# A helical minibinder on the strands of a 3'-5' exonuclease

The surface we are looking at belongs to a 3'-5' exonuclease, or possibly one domain of it. Its strands present a patch of hydrophobic side chains, bordered by charged and polar groups. A 91-residue minibinder covers that patch with its first two helices.

Target: MGSDEGKVMKIIKAIWVDAETVGDCNWQDFGEIKEMAKRNPPIMQTVGFVLYESESHISVVDSIGEEDCGHLTKIPKSMIKEMVELV

Starting binder: MSEVGRSILREMNSGADRFAETLARLGIPFTDELVEALRQQIRQNLIEAFRRANGGEPPDEDSPEFQEILDLAQRRLDALARENRERRAAS

Backbone model:
């Protein structure tokens, strides 16, 4: 059961809900934070090359070079609202 | 355009260039569906970039600066797609 290198790379678009952290390391105004807390988490749209997929998550990158790659995004499948394969 | 806006645009265009380079390396064409999906991702990336530059507050997507950066980034994507199609037709 060796690894399966050489499989065709898929490109997906995922519409998903991401966690949001608001503020920096300073104290935040409590009134403003209570209003921000009511806001829904952000809805993200991610297009990327699928590097890995499990039953629980899909990992994508935005670029692939010979020995390196771009930004890695791990998307929990439970947070995906819509996903389509673009190629 | 502000200096922050110019920096955001440069980073977004660099990302588009790297995506296009990856497609070329893997032999994957710029389909119309992919281009449309990427146009939408450009908008989301711009929103996030401005949010980070503005302390977490969402940008005014109707502002002239937002719209100008969005248009320029999407025009870059369109040019990359056209170049890809021209190279594939010439091969």
């Amino acid at each position: 059961m060796g690894s399966d290198e050489g499989k065709v790379m898929k490109i997906i678009k995922a519409i998903w809900v991401d966690a949001e952290t608001v503020g920096d390391c300073n104290w935040q105004d409590f009134g403003e934070i209570k209003e921000m807390a009511k806001r829904n988490p952000p809805i993200m749209q991610t297009v990327g090359f699928v590097l890995y997929e499990s039953e629980s998550h899909i990992s994508v990158v935005d670029s692939i070079g010979e020995e390196d790659c771009g930004h890695l995004t791990k998307i929990p499948k439970s947070m995906i609202k819509e996903m389509v394969e673009l190629v | 355009m502000s200096e922050v806006g110019r920096s955001i645009l440069r980073e977004m265009n660099s990302g588009a260039d790297r995506f296009a380079e990856t497609l070329a390396r893997l032999g994957i064409p710029f389909t119309d569906e992919l281009v449309e999906a990427l146009r939408q991702q450009i908008r989301q990336n711009l929103i996030e970039a401005f949010r980070r530059a503005n302390g977490g507050e969402p940008p005014d997507e109707d502002s002239p600066e937002f719209q100008e950066i969005l248009d320029l980034a999407q025009r870059r994507l369109d040019a990359l797609a056209r170049e890809n199609r021209e190279r594939r037709a010439a091969s």

Every structure and binding outcome here comes from a model's prediction, not from measurement. Each trial mutates the binder and compares it with the parent, the best design up to that point.

## The two helices over the hydrophobic patch

Trial 1 changes phenylalanine 19 to asparagine in helix 1 and arginine 51 to histidine in helix 2. By the score, the result is far inferior. In the parent, Phe19 rests against the target's Ile11, Val47 and Phe49, while Arg51 forms a salt bridge with its Glu20. The model cannot place the variant reliably. A small polar amide seems a poor match for that greasy patch, though either mutation could contribute.

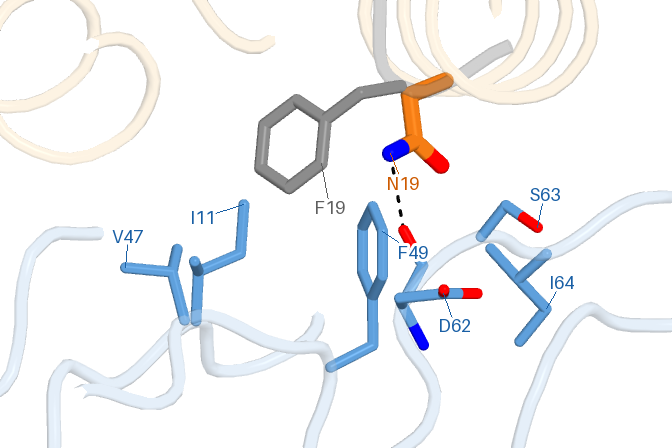
Phenylalanine 19 to asparagine near the target's Ile11, Val47 and Phe49, with the old side chain gray, the new one orange and target residues blue. These views use one predicted model apiece and draw its polar contacts as dashes; the description keeps to bonds found in a majority of the models.

Trial 2 pairs phenylalanine 19 to leucine with leucine 38 to histidine in helix 2, and the model finds it less likely to bind. Leu19 reaches only the target's Phe49, while His38 still meets Val47. Two hydrogen bonds to the target's Gln45 appear, but they apparently cannot offset thinner, more polar coverage of the patch.

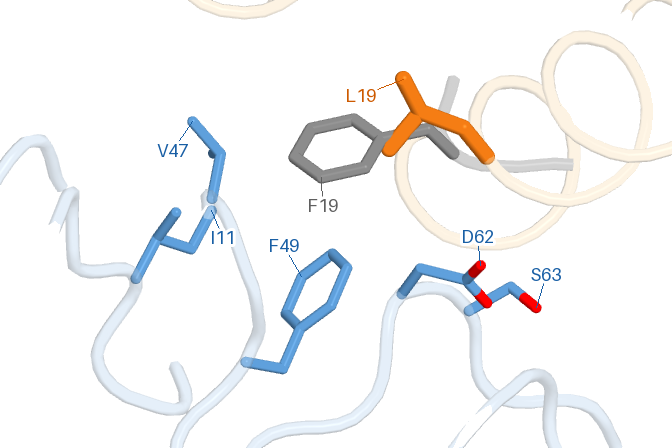
Phenylalanine 19 to leucine, with the target's Ile11, Val47 and Phe49.

In trial 3, phenylalanine 19 to leucine comes with proline 58 to histidine, in the loop after helix 2. This is far inferior by the score. Pro58 only grazes the target's Arg39 in the parent, and the variant has no dependable placement, so we cannot separate a smaller hydrophobic side chain from an altered loop.

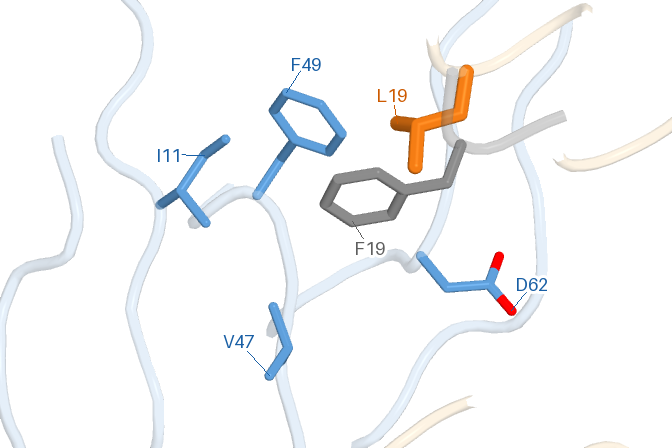
Phenylalanine 19 to leucine beside the target's Ile11, Val47, Phe49 and Asp62.

## Helix 2 and its polar contacts

Trial 4 takes arginine 51 to aspartate, and the score hardly moves. The salt bridge to the target's Glu20 disappears, as does the binder's Gln41 hydrogen bond to the backbone of Val47. Since even a charge reversal is tolerated, that bridge seems dispensable, which points toward position 19 as the trouble in trial 1. We keep the starting design.

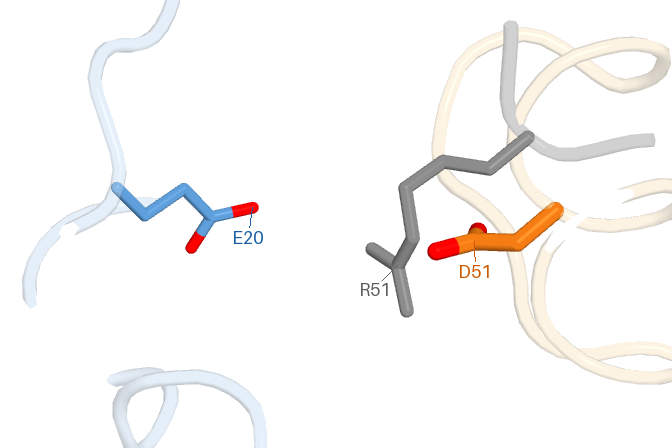
Arginine 51 to aspartate, with the target's Glu20.

Trial 5 changes glutamate 33 to glutamine, in helix 2. The model rates it more likely to bind, and it becomes the parent. Both side chains lie against the target's Leu86, but the amide removes a negative charge near its Glu85, which may relieve repulsion. Elsewhere, the binder's Arg18 gains a salt bridge to Asp62, and its Gln44 settles against Gln45.

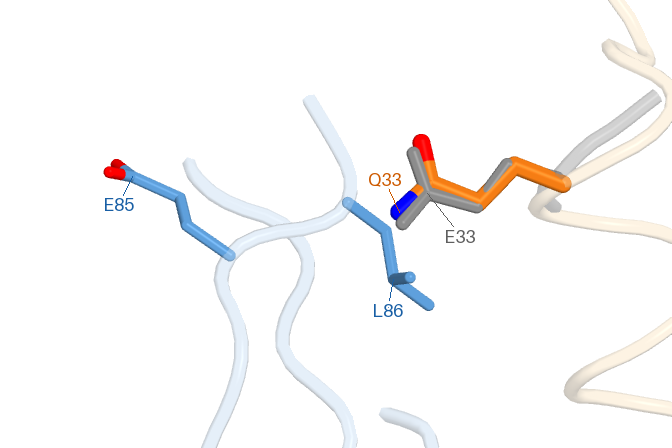
Glutamate 33 to glutamine, beside the target's Glu85 and Leu86.

With glutamine 41 to glutamate, trial 6 is level with the parent by the score and is not kept. This helix 2 residue retains its contact and backbone hydrogen bond with the target's Val47, and now touches Thr46 too. Glutamate has the same reach as glutamine, which may matter more here than charge.

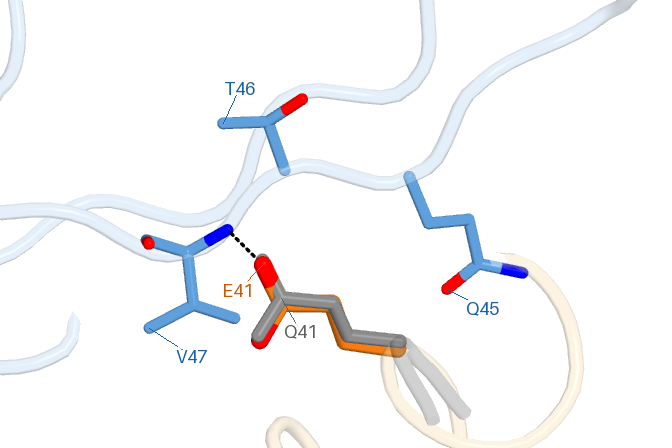
Glutamine 41 to glutamate, with the target's Gln45, Thr46 and Val47.

Trial 7 combines glutamine 41 to asparagine with glutamate 57 to glutamine in the loop, and is inferior by the score. Asn41, one carbon shorter, touches the target's Val47 but misses the hydrogen bond. Neutral Gln57 gives up a salt bridge to the target's Arg39, and the binder's Arg18 loses Asp62. Any of these losses could matter.

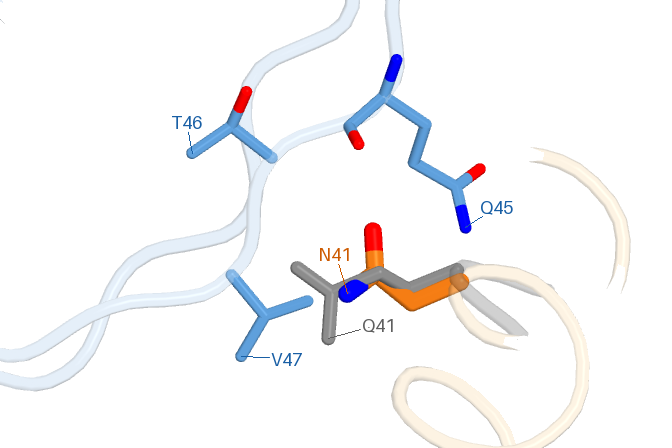
Glutamine 41 to asparagine along the target's Gln45, Thr46 and Val47.

## Along helix 1

Trial 8, leucine 26 to proline, is far less likely to bind, by the model. Leu26 sits at the end of helix 1, against the target's Met9 and Phe49, and the variant finds no reliable position. Proline shortens the hydrophobic reach and may also distort the helix.

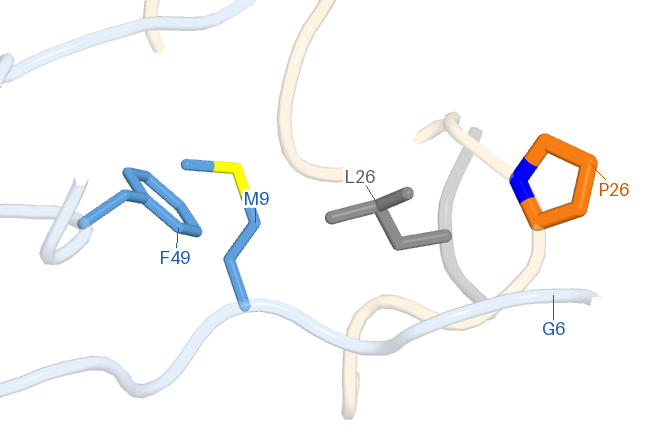
Leucine 26 to proline, near the target's Gly6, Met9 and Phe49.

Trial 9 tries leucine 26 to aspartate. The score marks it far inferior, and its placement is again uncertain. A carboxylate would be costly to bury against methionine and phenylalanine. Both replacements remove leucine's hydrophobic bulk, the simplest shared explanation.

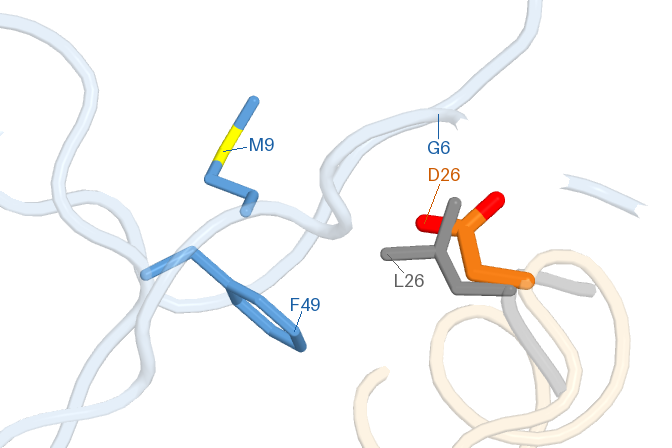
Leucine 26 to aspartate, with the target's Gly6, Met9 and Phe49.

Trial 10 makes arginine 18 to phenylalanine, in helix 1, and arginine 51 to valine. The model considers it much less likely to bind and cannot settle on an arrangement. Phenylalanine cannot replace Arg18's salt bridge with the target's Asp62. Arg51 only brushes Glu20 in this parent, so position 18 is the likelier cause, though it is not tested alone.

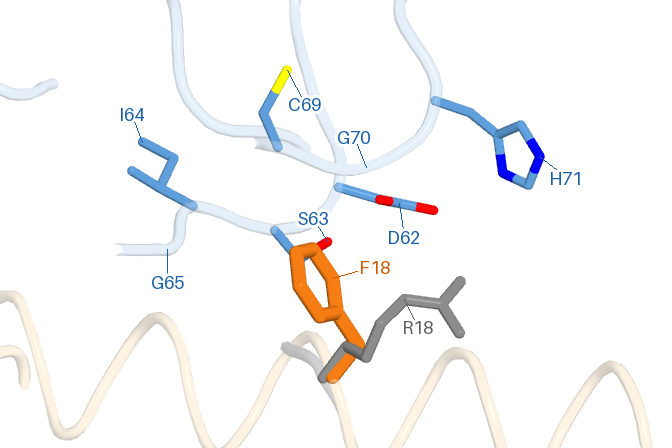
Arginine 18 to phenylalanine, with the variant laid onto the earlier design's pose near the target's Asp62, Ser63, Ile64 and His71.

Trial 11 joins phenylalanine 19 to leucine with glutamate 48 to alanine in helix 2, and comes out far inferior by the score. Leu19 keeps the target's Phe49 but loses Ile11 and Val47, and the binder's Leu34 also leaves Ile11. Position 48 has only glancing contacts before and after. Leucine 19 always comes with a second mutation, but its repeated poor showing suggests the larger ring matters.

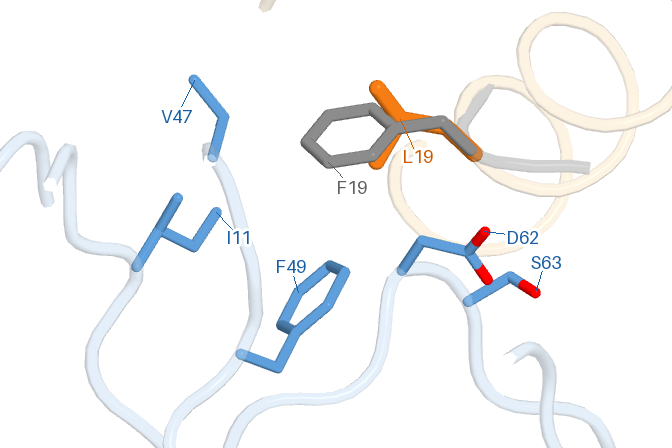
Phenylalanine 19 to leucine, facing the target's Ile11, Val47, Phe49, Asp62 and Ser63.

## The terminal strand and the binder's loops

Trial 12 changes glutamine 33 to lysine and leucine 34 to isoleucine, both in helix 2. Superior by the score, it is our new parent. Lys33 stays against the target's Leu86 and adds a hydrogen bond to the backbone of Glu85, where a positive charge plausibly suits the acidic neighbor. Ile34 loosens its contact with the target's Ile11, while the binder's Ala37 gains one with Lys13. Neither mutation can take sole credit.

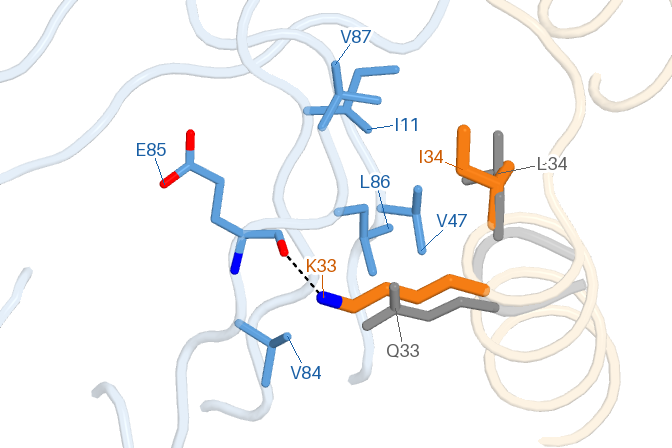
Glutamine 33 to lysine and leucine 34 to isoleucine, near the target's Ile11, Glu85, Leu86 and Val87.

In trial 13, isoleucine 28 to methionine, between the helices, accompanies glutamine 40 to tyrosine in helix 2. The model judges the pair less likely to bind. Met28 spreads beyond the target's Ile11 to Val8, Met9 and Val87. Tyr40, however, drops a hydrogen bond to Lys13, and the binder's Ala37, Gln41 and Gln44 each lose an interaction. The wider hydrophobic contact seems not to pay for this disturbance of helix 2.

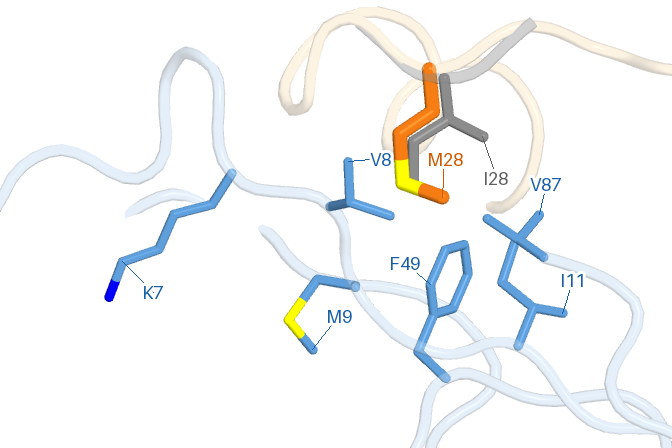
Isoleucine 28 to methionine, among the target's Val8, Met9, Ile11 and Val87.

Trial 14 makes two loop mutations, glycine 55 to lysine and glutamate 57 to tryptophan. The variant is more likely to bind, by the model, and is carried forward. Position 55 still just skims the target's Val22 and Met36. Trp57 trades the salt bridge with Arg39 for contact with both Met36 and Arg39, and the binder's Pro58 closes on Arg39. A broad ring suits those long side chains, so tryptophan is the plausible contributor, though it is not isolated.

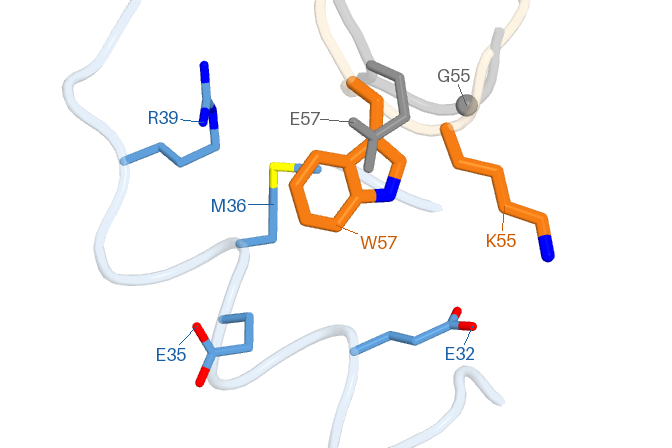
Glycine 55 to lysine and glutamate 57 to tryptophan, by the target's Glu32, Glu35, Met36 and Arg39.

## The central face and its margins

Trial 15, leucine 38 to glycine with lysine 55 to serine, is inferior by the score. Ser55 makes a backbone hydrogen bond with the target's Asp24, but Gly38 has no side chain to cover Val47 and may loosen helix 2. That helix gains contacts around the target's Gln45 while losing those to Lys13 and Glu85, apparently a poor exchange.

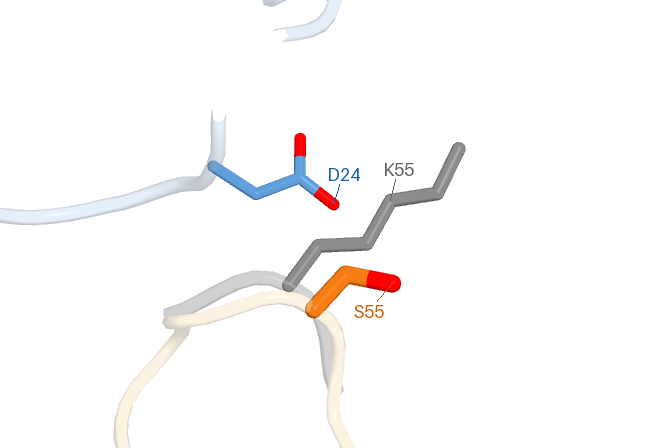
Lysine 55 to serine near the target's Asp24, with the old binder laid onto the new pose.

Trial 16 changes alanine 37 to aspartate, in helix 2, and the model makes it far less likely to bind. Asp37 keeps alanine's contacts with the target's Lys13 and Leu86 and even forms a salt bridge with Lys13. Yet the binder's Lys33 and Gln40 lose their hydrogen bonds, and Lys33 ends up near the like charge of Lys13. This spot probably has little room for a charged group.

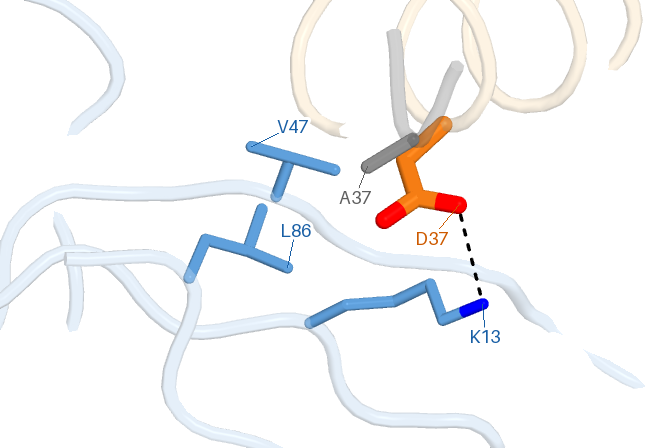
Alanine 37 to aspartate, with the target's Lys13, Val47 and Leu86.

Trial 17 combines lysine 33 to glutamine with glutamine 44 to alanine in helix 2. The score is about unchanged, so the parent stays. Gln33 keeps the target's Leu86 without bonding to Glu85, and Ala44 still touches Gln45. Lysine's hydrogen bond therefore looks optional, and avoiding a negative charge at 33 may matter more.

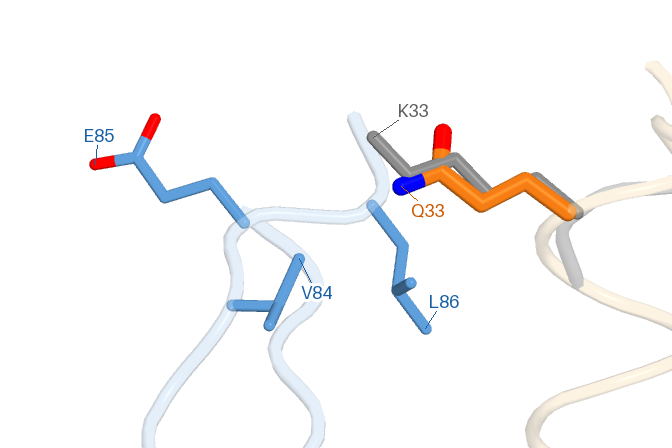
Lysine 33 to glutamine, along the target's Val84, Glu85 and Leu86.

Trial 18 introduces glycine 15 to arginine in helix 1 and glutamate 48 to histidine. By the model, it is about as likely to bind, and it is set aside. Where glycine makes no lasting contact, Arg15 forms a salt bridge with the target's Asp62 and a hydrogen bond with His71. His48 keeps Met44, adds Pro42 and bonds to the backbone of Ile43. These contacts do not explain the flat result.

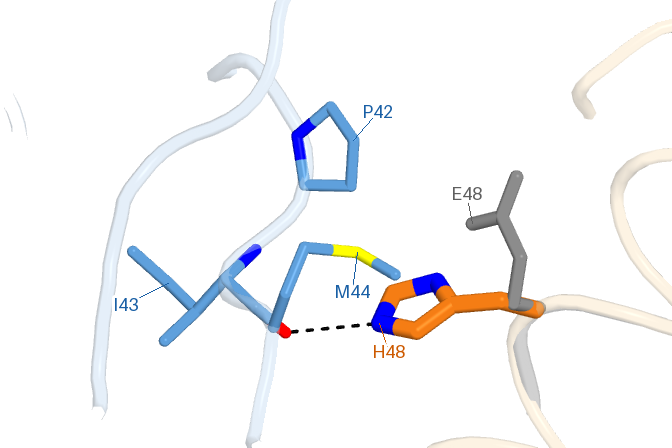
Glutamate 48 to histidine, with the target's Pro42, Ile43 and Met44.

Trial 19 makes leucine 23 to valine in helix 1 and glutamine 44 to asparagine. The score finds no real difference, and the parent remains. Val23 preserves the hydrophobic contact with the target's Phe49. Asn44 stays by Gln45, touches Met44 and bonds to the backbones of Ile43 and Gln45, without apparent benefit.

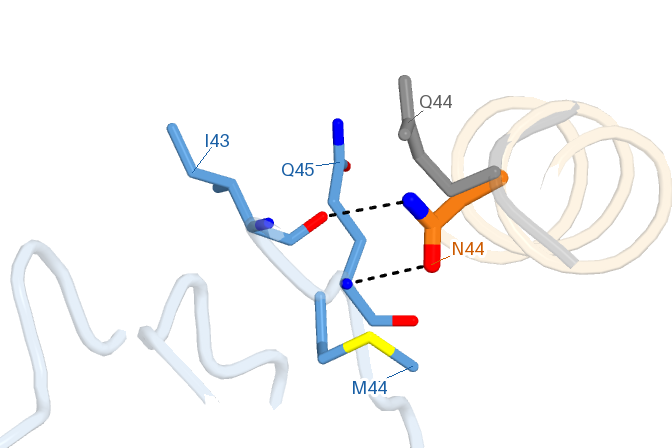
Glutamine 44 to asparagine, beside the target's Ile43, Met44 and Gln45.

## The whole interface

The best design comes from trial 14. It carries glutamate 33 to lysine, leucine 34 to isoleucine, glycine 55 to lysine and glutamate 57 to tryptophan. It is far superior to the start by the score, with a confidently predicted interface.

Final binder: MSEVGRSILREMNSGADRFAETLARLGIPFTDKIVEALRQQIRQNLIEAFRRANKGWPPDEDSPEFQEILDLAQRRLDALARENRERRAAS

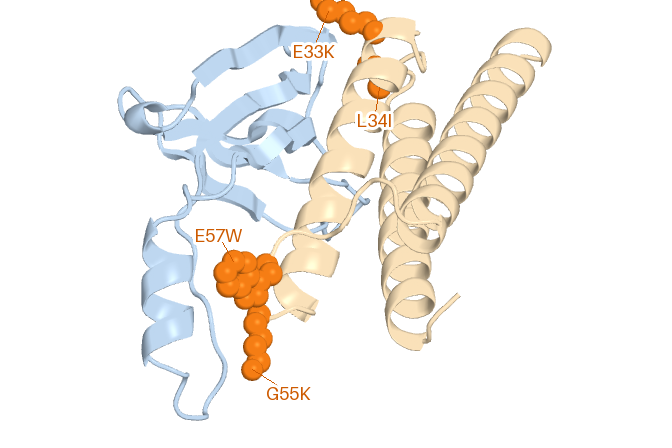
The final complex, with the target pale blue, the binder pale orange and side chains that differ from the start as orange spheres.

The predictions favor hydrophobic coverage of the target's Met9, Ile11, Val47 and Phe49. On the binder, that means an aromatic ring at 19, leucine at 26 and 38, and aliphatic side chains at 23 and 28. Thr22 and Arg25, never mutated, hydrogen-bond to the backbone of the target's Ile64.

Around that core, they favor arginine at 18 for the target's Asp62, glutamine or lysine at 33 beside its Glu85, and a small, uncharged residue at 37. Positions 40 and 41 appear to need polar side chains that reach the target's Lys13 and Val47 backbone. Tryptophan at 57 seems to suit its Met36 and Arg39, while binder positions 44, 48 and 51 look more forgiving.

The model disfavors shrinking the core side chains or making them polar, proline at 26, and acidic residues at 26, 33 or 37. An added salt bridge or hydrogen bond does not by itself improve predicted binding, especially when neighboring contacts are lost.